Client: A tryptophan on a helix sits in the middle of this site, on a PAS domain-containing protein from Dietzia timorensis. The binder is an antibody Fv.

The target sequence is: MPMVVFNHQGVIIDVNDAFADVLGRLRGDLLGIPGRDLGFVNVESKLDDALLWLFAGVTESLSVCCQLTSGEGLPVWTEMHMSVSIGRDHSEVLAIVQDRTDEMWDSGSSRDFGS

The starting Fv is: VH: QVQLVQSGSEVKKPGASVKVSCKASGYTFTSHMLSWVRQAPGQGLEWMGWIYPSLGRAKYGNNLQGRVTVTTDTSTATAYMEVRSLTSDDTAVYYCARVAGRRGEGGMDVWGQGTLVTVSS VL: DVVMTQSPLSLPVTLGQPASISCRSSQSLLQSNGNTYLNWFQQRPGQSPRRLIYKVSNRASGVPDRFSGSGSGTTFTLKISRVEAEDVGIYYCMQESPEGNTFGQGTKVEIK

Modelled complex:
Amino acid sequence: MPMVVFNHQGVIIDVNDAFADVLGRLRGDLLGIPGRDLGFVNVESKLDDALLWLFAGVTESLSVCCQLTSGEGLPVWTEMHMSVSIGRDHSEVLAIVQDRTDEMWDSGSSRDFGS
Amino acid sequence: QVQLVQSGSEVKKPGASVKVSCKASGYTFTSHMLSWVRQAPGQGLEWMGWIYPSLGRAKYGNNLQGRVTVTTDTSTATAYMEVRSLTSDDTAVYYCARVAGRRGEGGMDVWGQGTLVTVSS
Amino acid sequence: DVVMTQSPLSLPVTLGQPASISCRSSQSLLQSNGNTYLNWFQQRPGQSPRRLIYKVSNRASGVPDRFSGSGSGTTFTLKISRVEAEDVGIYYCMQESPEGNTFGQGTKVEIK
Repeated sequence: MPMVVFNHQGVIIDVNDAFADVLGRLRGDLLGIPGRDLGFVNVESKLDDALLWLFAGVTESLSVCCQLTSGEGLPVWTEMHMSVSIGRDHSEVLAIVQDRTDEMWDSGSSRDFGS
Repeated sequence: QVQLVQSGSEVKKPGASVKVSCKASGYTFTSHMLSWVRQAPGQGLEWMGWIYPSLGRAKYGNNLQGRVTVTTDTSTATAYMEVRSLTSDDTAVYYCARVAGRRGEGGMDVWGQGTLVTVSS
Repeated sequence: DVVMTQSPLSLPVTLGQPASISCRSSQSLLQSNGNTYLNWFQQRPGQSPRRLIYKVSNRASGVPDRFSGSGSGTTFTLKISRVEAEDVGIYYCMQESPEGNTFGQGTKVEIK
């Protein structure tokens, strides 16, 4: 199950191998970058907007559809299920990521997740 | 007591800029988003954008996006909203309002008193 | 962009009688978390707006119980069970989403 954890500043502080495999990127290259840097070129920051709501406490959970960028620069269509996790002194966001790329190919027509 | 106190009214010429301040007190400034809303004379409310001071991250309404900048100064618990390239259509009362995020409510639970900006030649 | 449409835009009422204001959205306001962030505000003449209702049906602190909100999906209603003179003003619905907020046009409530 692909998973990623964001800190209060929206920076990736943990990923598992399943998530790294979804993107075709090394775990070590993902740690320490802002979550907004995962986004596909010219796709607006739906992830940032959701993280903002979660960290500001408007809600404790939210799901968004995001187009992410693979290690080869290609779009990966994902659905992120995010929830606030309470650490000792800081909130964190755990995202469970569904790769929806096969569903986009199998639908018989393309859809833009970035809109 | 939670309070948002805004700067005083302003008169500007077309093409100028205006910067309205909103000073927060009675709560932890960085714990809530702040929205900006305007109201032209005799018209309805229009959302301009919000900022989350903890991250310095702002989001803007679509019809004002090129001309509006929202910022904060966390050391003074003050938010700022600037509108550039003013026209007479920008004549309005400008409000700041706190988003009630920390109780899971959403919505704008505390409003500033409003700042009238008049754009005329 | 989510468009919010209120009706009526002008609502003359008789003191002591009920009033009802409708708000429709161009798309469902149900978020993936099961919440709907639909708010109602009151703006009395010459005053800043004040929050009446949040998340469809929850009254804000200090709001009299004659105000109630209801609805789901794309259709929402604010009701005043018995209008009082102090209820004169303009009422706005507003949707909230991670992408931003949208107000309805407002409904002016007046005493006949």

How do they meet?

Consultant: Every structure and binding effect here is computed, not measured. HC and LC mark the binder's heavy and light chains, each numbered sequentially. That tryptophan, target W53, lies against HC W50 and LC Y37, E96 and P98. HC M33 and Y52 cover target L52 and A56, while LC S32 and N33 hydrogen-bond to a target strand.

Client: What happens with HC R57K and LC P98I?

Consultant: Predicted binding is about the same, so the start remains our reference, the best design so far. HC K57 keeps the salt bridge to target D48 and adds contact with target L52. LC I98 reaches beyond target D49 and W53 to K46, A50 and L62, without evident benefit.

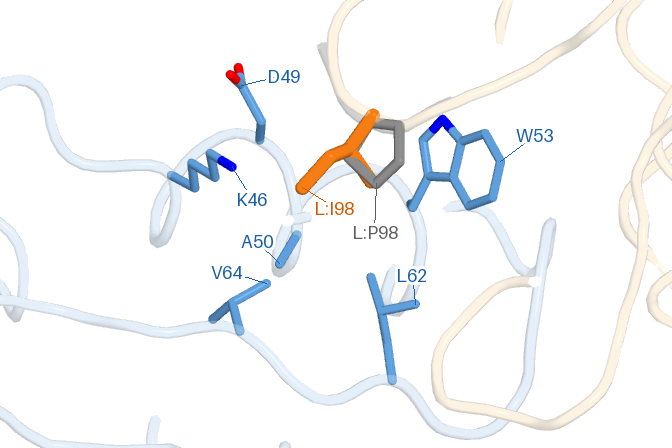
LC P98I near target D49, W53 and L62, with the old side chain gray, the new one orange and target residues blue. Here and below, any dashes link polar atoms that lie close in one sampled model; the description keeps to bonds found in a majority of the models.

Client: And HC Y52L with LC Q31L?

Consultant: This pair is predicted to strengthen binding and becomes the reference. HC L52 gives up a hydrogen bond to the target F55 backbone but still covers target L52, F55 and A56. LC L31 rests on target W53 and L62, where glutamine only grazes the latter, and LC Y37 gains target V58. Both leucines plausibly suit these nonpolar surfaces, though neither can take sole credit.

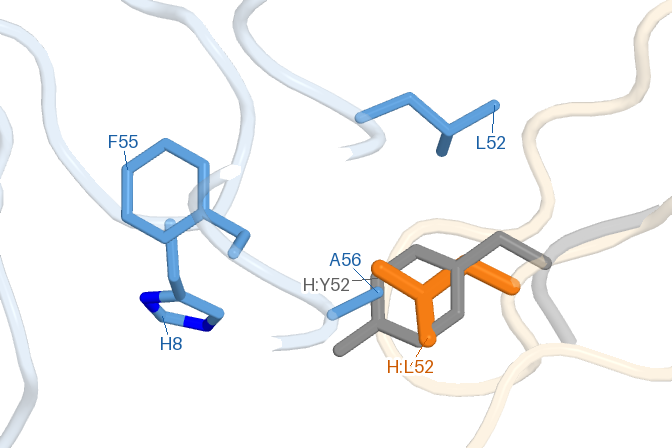
HC Y52L beside target L52, F55 and A56.

Client: What about HC L52S alone?

Consultant: It comes out behind in the prediction. Serine scarcely reaches target L52 and A56 and loses F55, while LC Y37 loses target V58. The patch seems to need more nonpolar bulk.

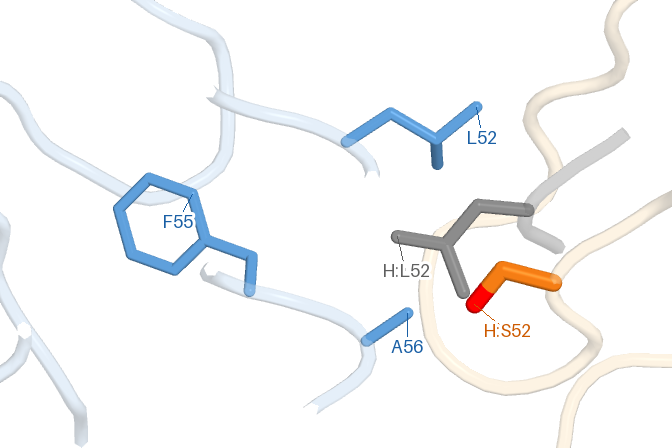
HC L52S beside target L52, F55 and A56.

Client: How do HC R57Y and LC Y37R fare?

Consultant: They are predicted to weaken binding. HC Y57 removes a like-charge pairing with target R36, but also the salt bridge to target D48. LC R37 keeps target W53 and the backbone bond to V58, yet no longer packs against V58. Either swap could be responsible.

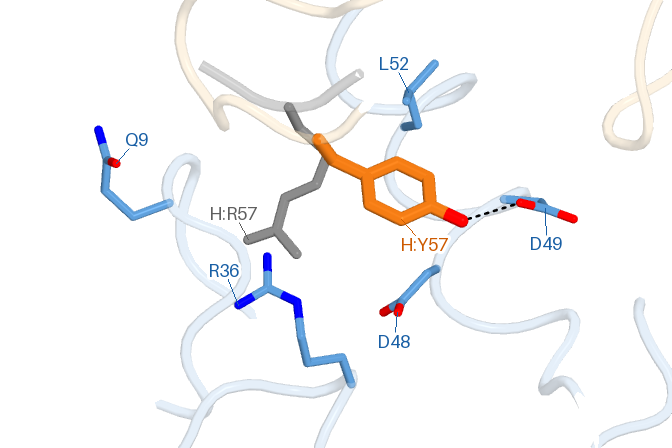
HC R57Y near target R36, D48 and L52.

Client: Suppose the swaps are HC W50A and LC P98N.

Consultant: That design falls far behind in the prediction, with no reliable placement on the target. Both original residues flank target W53, so losing their rings may dismantle its seat.

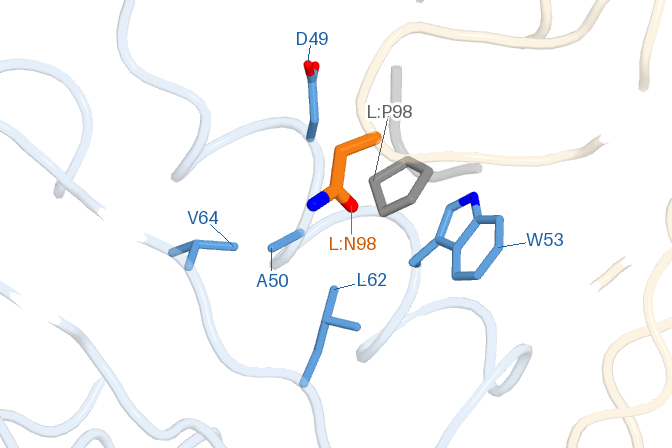
LC P98N near target D49 and W53, with the variant laid onto the earlier design's pose.

Client: What does LC Y37L do?

Consultant: It is predicted to weaken binding greatly. Leucine still meets target W53 but loses both the packing and the backbone hydrogen bond at target V58, and LC L31 slips off target L62. A shorter, branched side chain apparently cannot replace the flat ring.

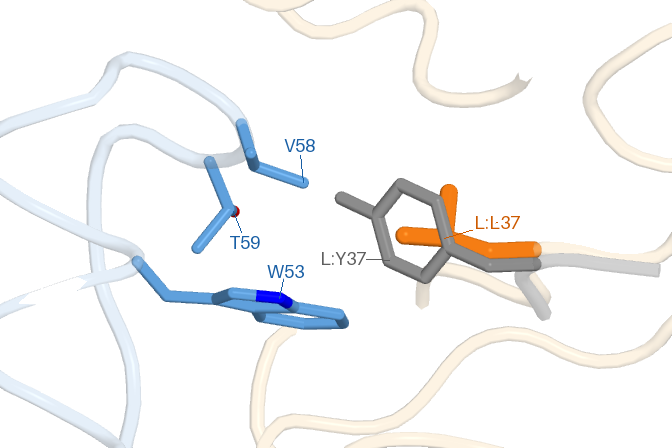
LC Y37L beside target W53, V58 and T59.

Client: And HC L52M with LC S97Y?

Consultant: The prediction puts them behind the reference. HC M52 keeps target L52 and A56 but loses F55, while LC Y97, like serine, only brushes target W53. Flexible methionine may fit less snugly, though this round does not isolate it.

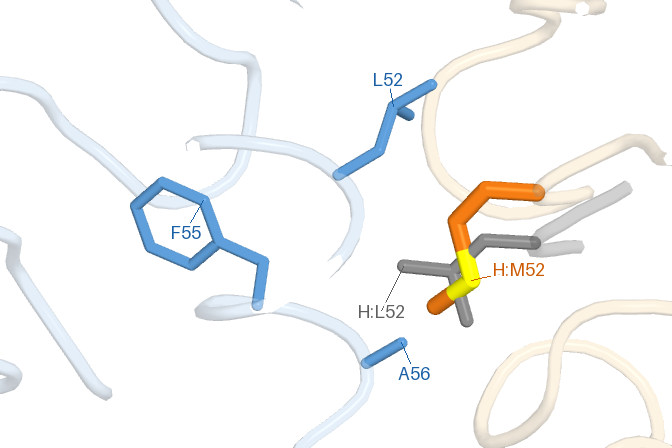
HC L52M beside target L52, F55 and A56.

Client: What about LC S32A with LC Y37I?

Consultant: Predicted binding weakens sharply, and no trustworthy pose emerges. In the reference, LC S32 bonds to the target S63 backbone and LC Y37 to that of target V58. The swaps remove both hydroxyls and the ring; the LC Y37L result suggests losing tyrosine contributes.

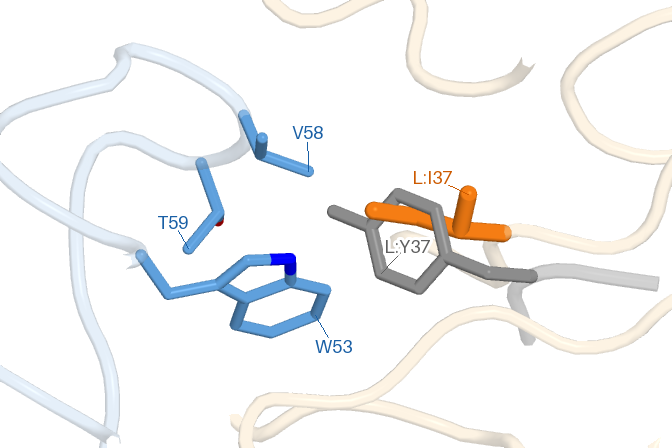
LC Y37I beside target W53, V58 and T59.

Client: How about HC L52V and HC G104W?

Consultant: This round comes out behind in the prediction. HC W104 finds target E60, but the shorter HC V52 holds only target A56, losing L52 and F55. HC M33 also loses target L52, so thinner coverage of the helix is a plausible cause.

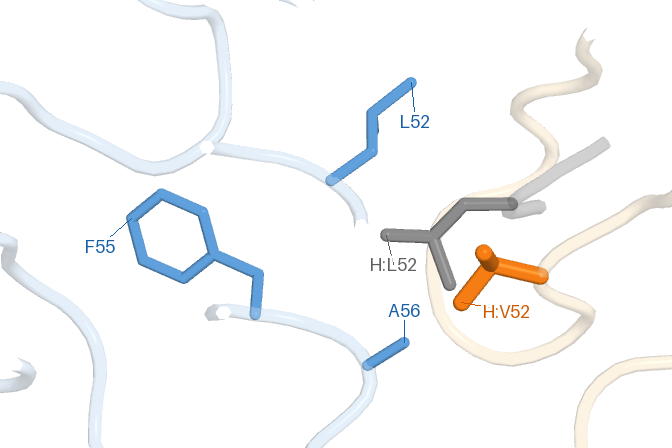
HC L52V beside target L52, F55 and A56.

Client: And HC M33I with LC S97T?

Consultant: They come out about level in the prediction, so the reference stays. Isoleucine covers target L52 and A56 as methionine does, and threonine, like serine, hardly engages target W53.

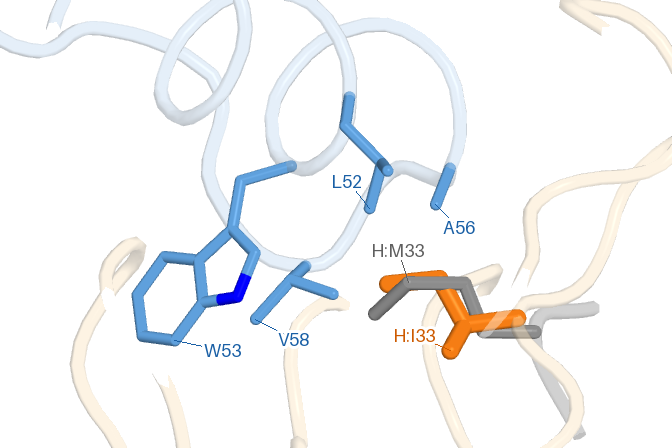
HC M33I near target L52, W53 and A56.

Client: What follows from HC S54L and HC L55T?

Consultant: Together they come out ahead in the prediction, and both carry forward. HC S54 only skims target Q9, whereas HC L54 lies against target H8. HC T55 also meets H8, replacing leucine's contacts with target Q9 and F55. Covering that loop histidine may explain the joint gain.

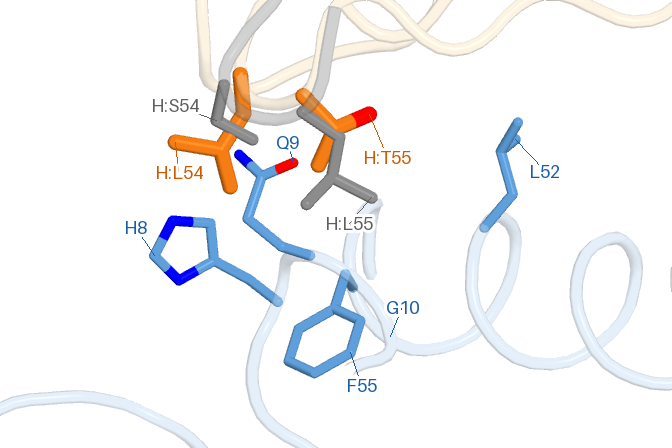
HC S54L and L55T near target H8, Q9 and F55.

Client: What if LC L31Q comes with LC S97T?

Consultant: The pair is predicted to weaken binding. LC Q31 still touches target W53, LC T97 stays marginal, and LC Y37 loses the hydrogen bond it makes to target T59 in this reference. Since LC S97T is tolerated in an earlier pairing, losing leucine is the likelier cause, but the contacts do not settle it.

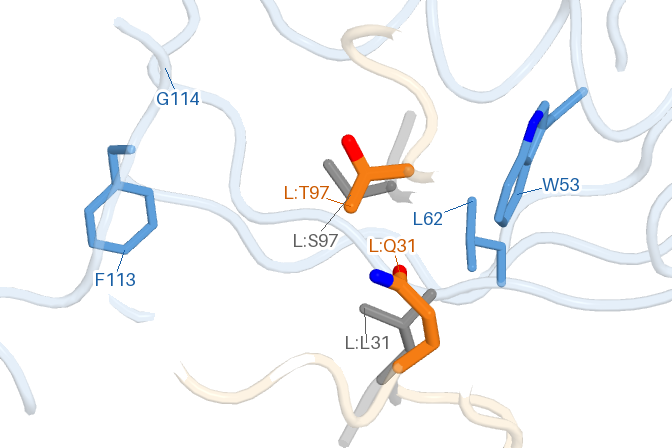
LC L31Q and S97T near target W53 and L62.

Client: And LC Y37F?

Consultant: Predicted binding hardly changes, and tyrosine stays. Phenylalanine loses the bond to target T59, keeps target W53 and adds V58. Set beside the leucine result, this suggests the ring matters more than the hydroxyl.

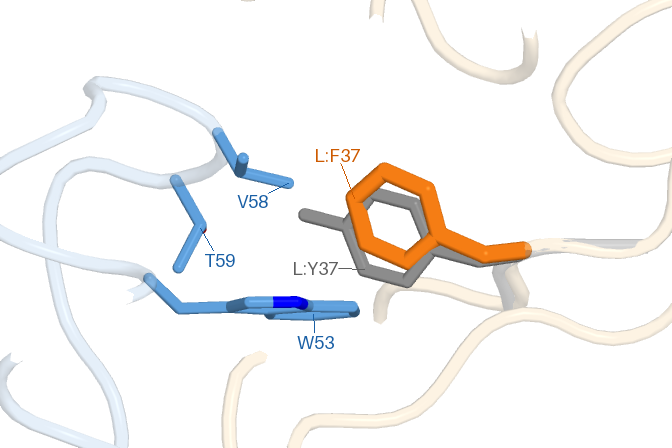
LC Y37F beside target W53, V58 and T59.

Client: What does LC N33D do?

Consultant: This swap is predicted to strengthen binding and joins the reference. Aspartate keeps the hydrogen bond to target T59 and trades the target S61 backbone bond for contact with L62, while LC Y37 loses its own bond to T59. A carboxylate may be a better partner for that threonine's hydroxyl.

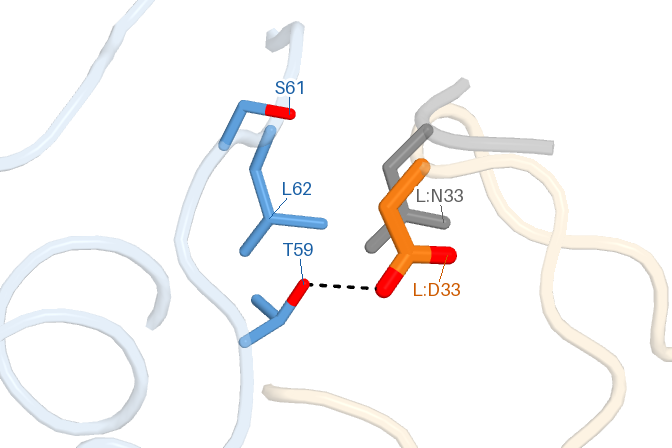
LC N33D beside target T59, S61 and L62.

Client: How does HC R102N fare?

Consultant: It roughly ties in the prediction and is not kept. The bond to the target F55 backbone goes, but the backbone-to-backbone bond with target G57 survives, so the arginine side chain appears replaceable.

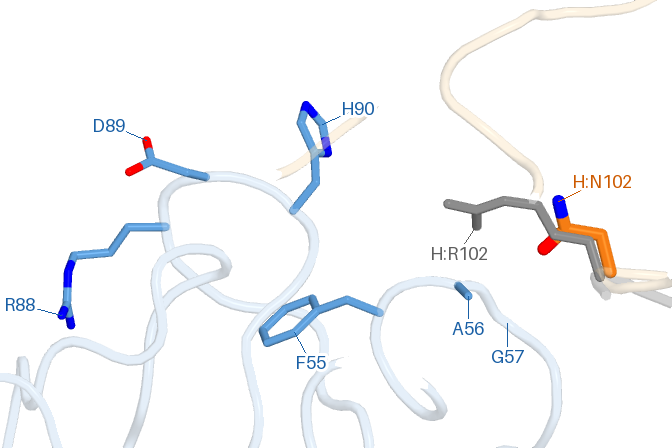
HC R102N near target F55, A56 and G57.

Client: And HC M33L with LC P98N?

Consultant: They come out behind in the prediction. HC L33 keeps target A56 but loses target L52. LC N98 retains target D49 and W53 and adds L62. The lost helix contact or the loss of proline's rigidity could outweigh that addition.

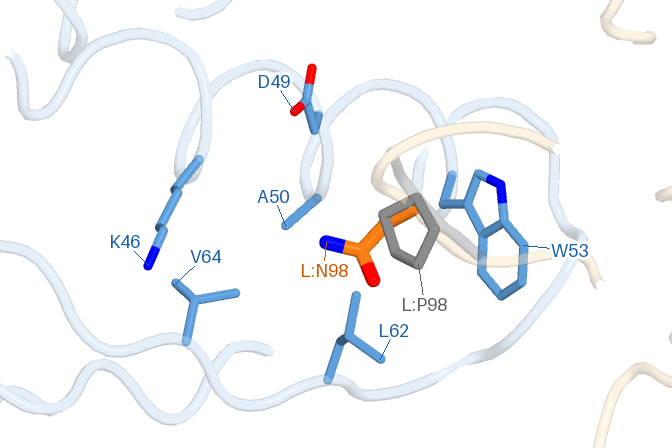
LC P98N near target D49, W53 and L62.

Client: What about HC S31N and LC D33I?

Consultant: They are predicted to weaken binding severely, leaving no dependable pose. HC S31 is peripheral, just grazing target A56, whereas LC D33 bonds to target T59. Isoleucine's side chain cannot make that bond, which makes it the likelier culprit, though it is not isolated.

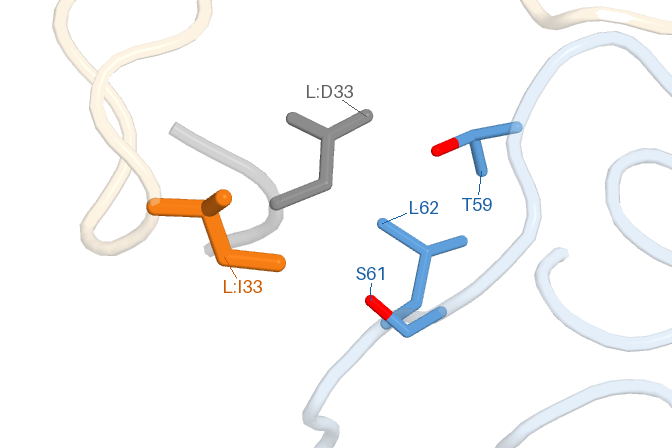
LC D33I near target T59, S61 and L62, with the variant laid onto the earlier design's pose.

Client: Which design is best overall?

Consultant: The one carrying HC Y52L, S54L and L55T with LC Q31L and N33D. It comes out far ahead of the start in the prediction, with a confidently modelled interface.

Its sequence is: VH: QVQLVQSGSEVKKPGASVKVSCKASGYTFTSHMLSWVRQAPGQGLEWMGWILPLTGRAKYGNNLQGRVTVTTDTSTATAYMEVRSLTSDDTAVYYCARVAGRRGEGGMDVWGQGTLVTVSS VL: DVVMTQSPLSLPVTLGQPASISCRSSQSLLLSDGNTYLNWFQQRPGQSPRRLIYKVSNRASGVPDRFSGSGSGTTFTLKISRVEAEDVGIYYCMQESPEGNTFGQGTKVEIK

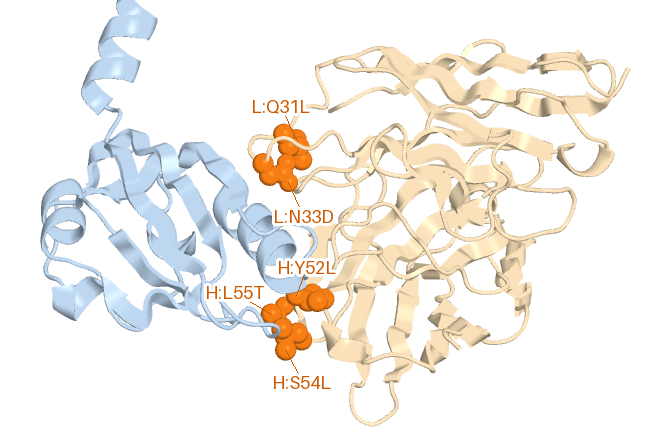
The whole final complex, with the target pale blue, the binder pale orange and side chains that differ from the start as orange spheres.

Client: So what does this target want from a binder?

Consultant: The predictions favor a largely nonpolar enclosure for target W53: an aromatic ring at LC 37, with HC W50, LC L31 and LC P98, whose support comes only from paired swaps. Over target L52, F55 and A56, they favor leucine at HC 52, with methionine or perhaps isoleucine at HC 33. At the edges, they favor aspartate at LC 33 facing target T59, and HC L54 and T55 together near target H8.

They argue against serine at HC 52 and leucine at LC 37. Less certainly, they also disfavor valine or methionine at HC 52, other nonaromatic residues at LC 37, a nonpolar residue at LC 33, and stripping the rings from around target W53.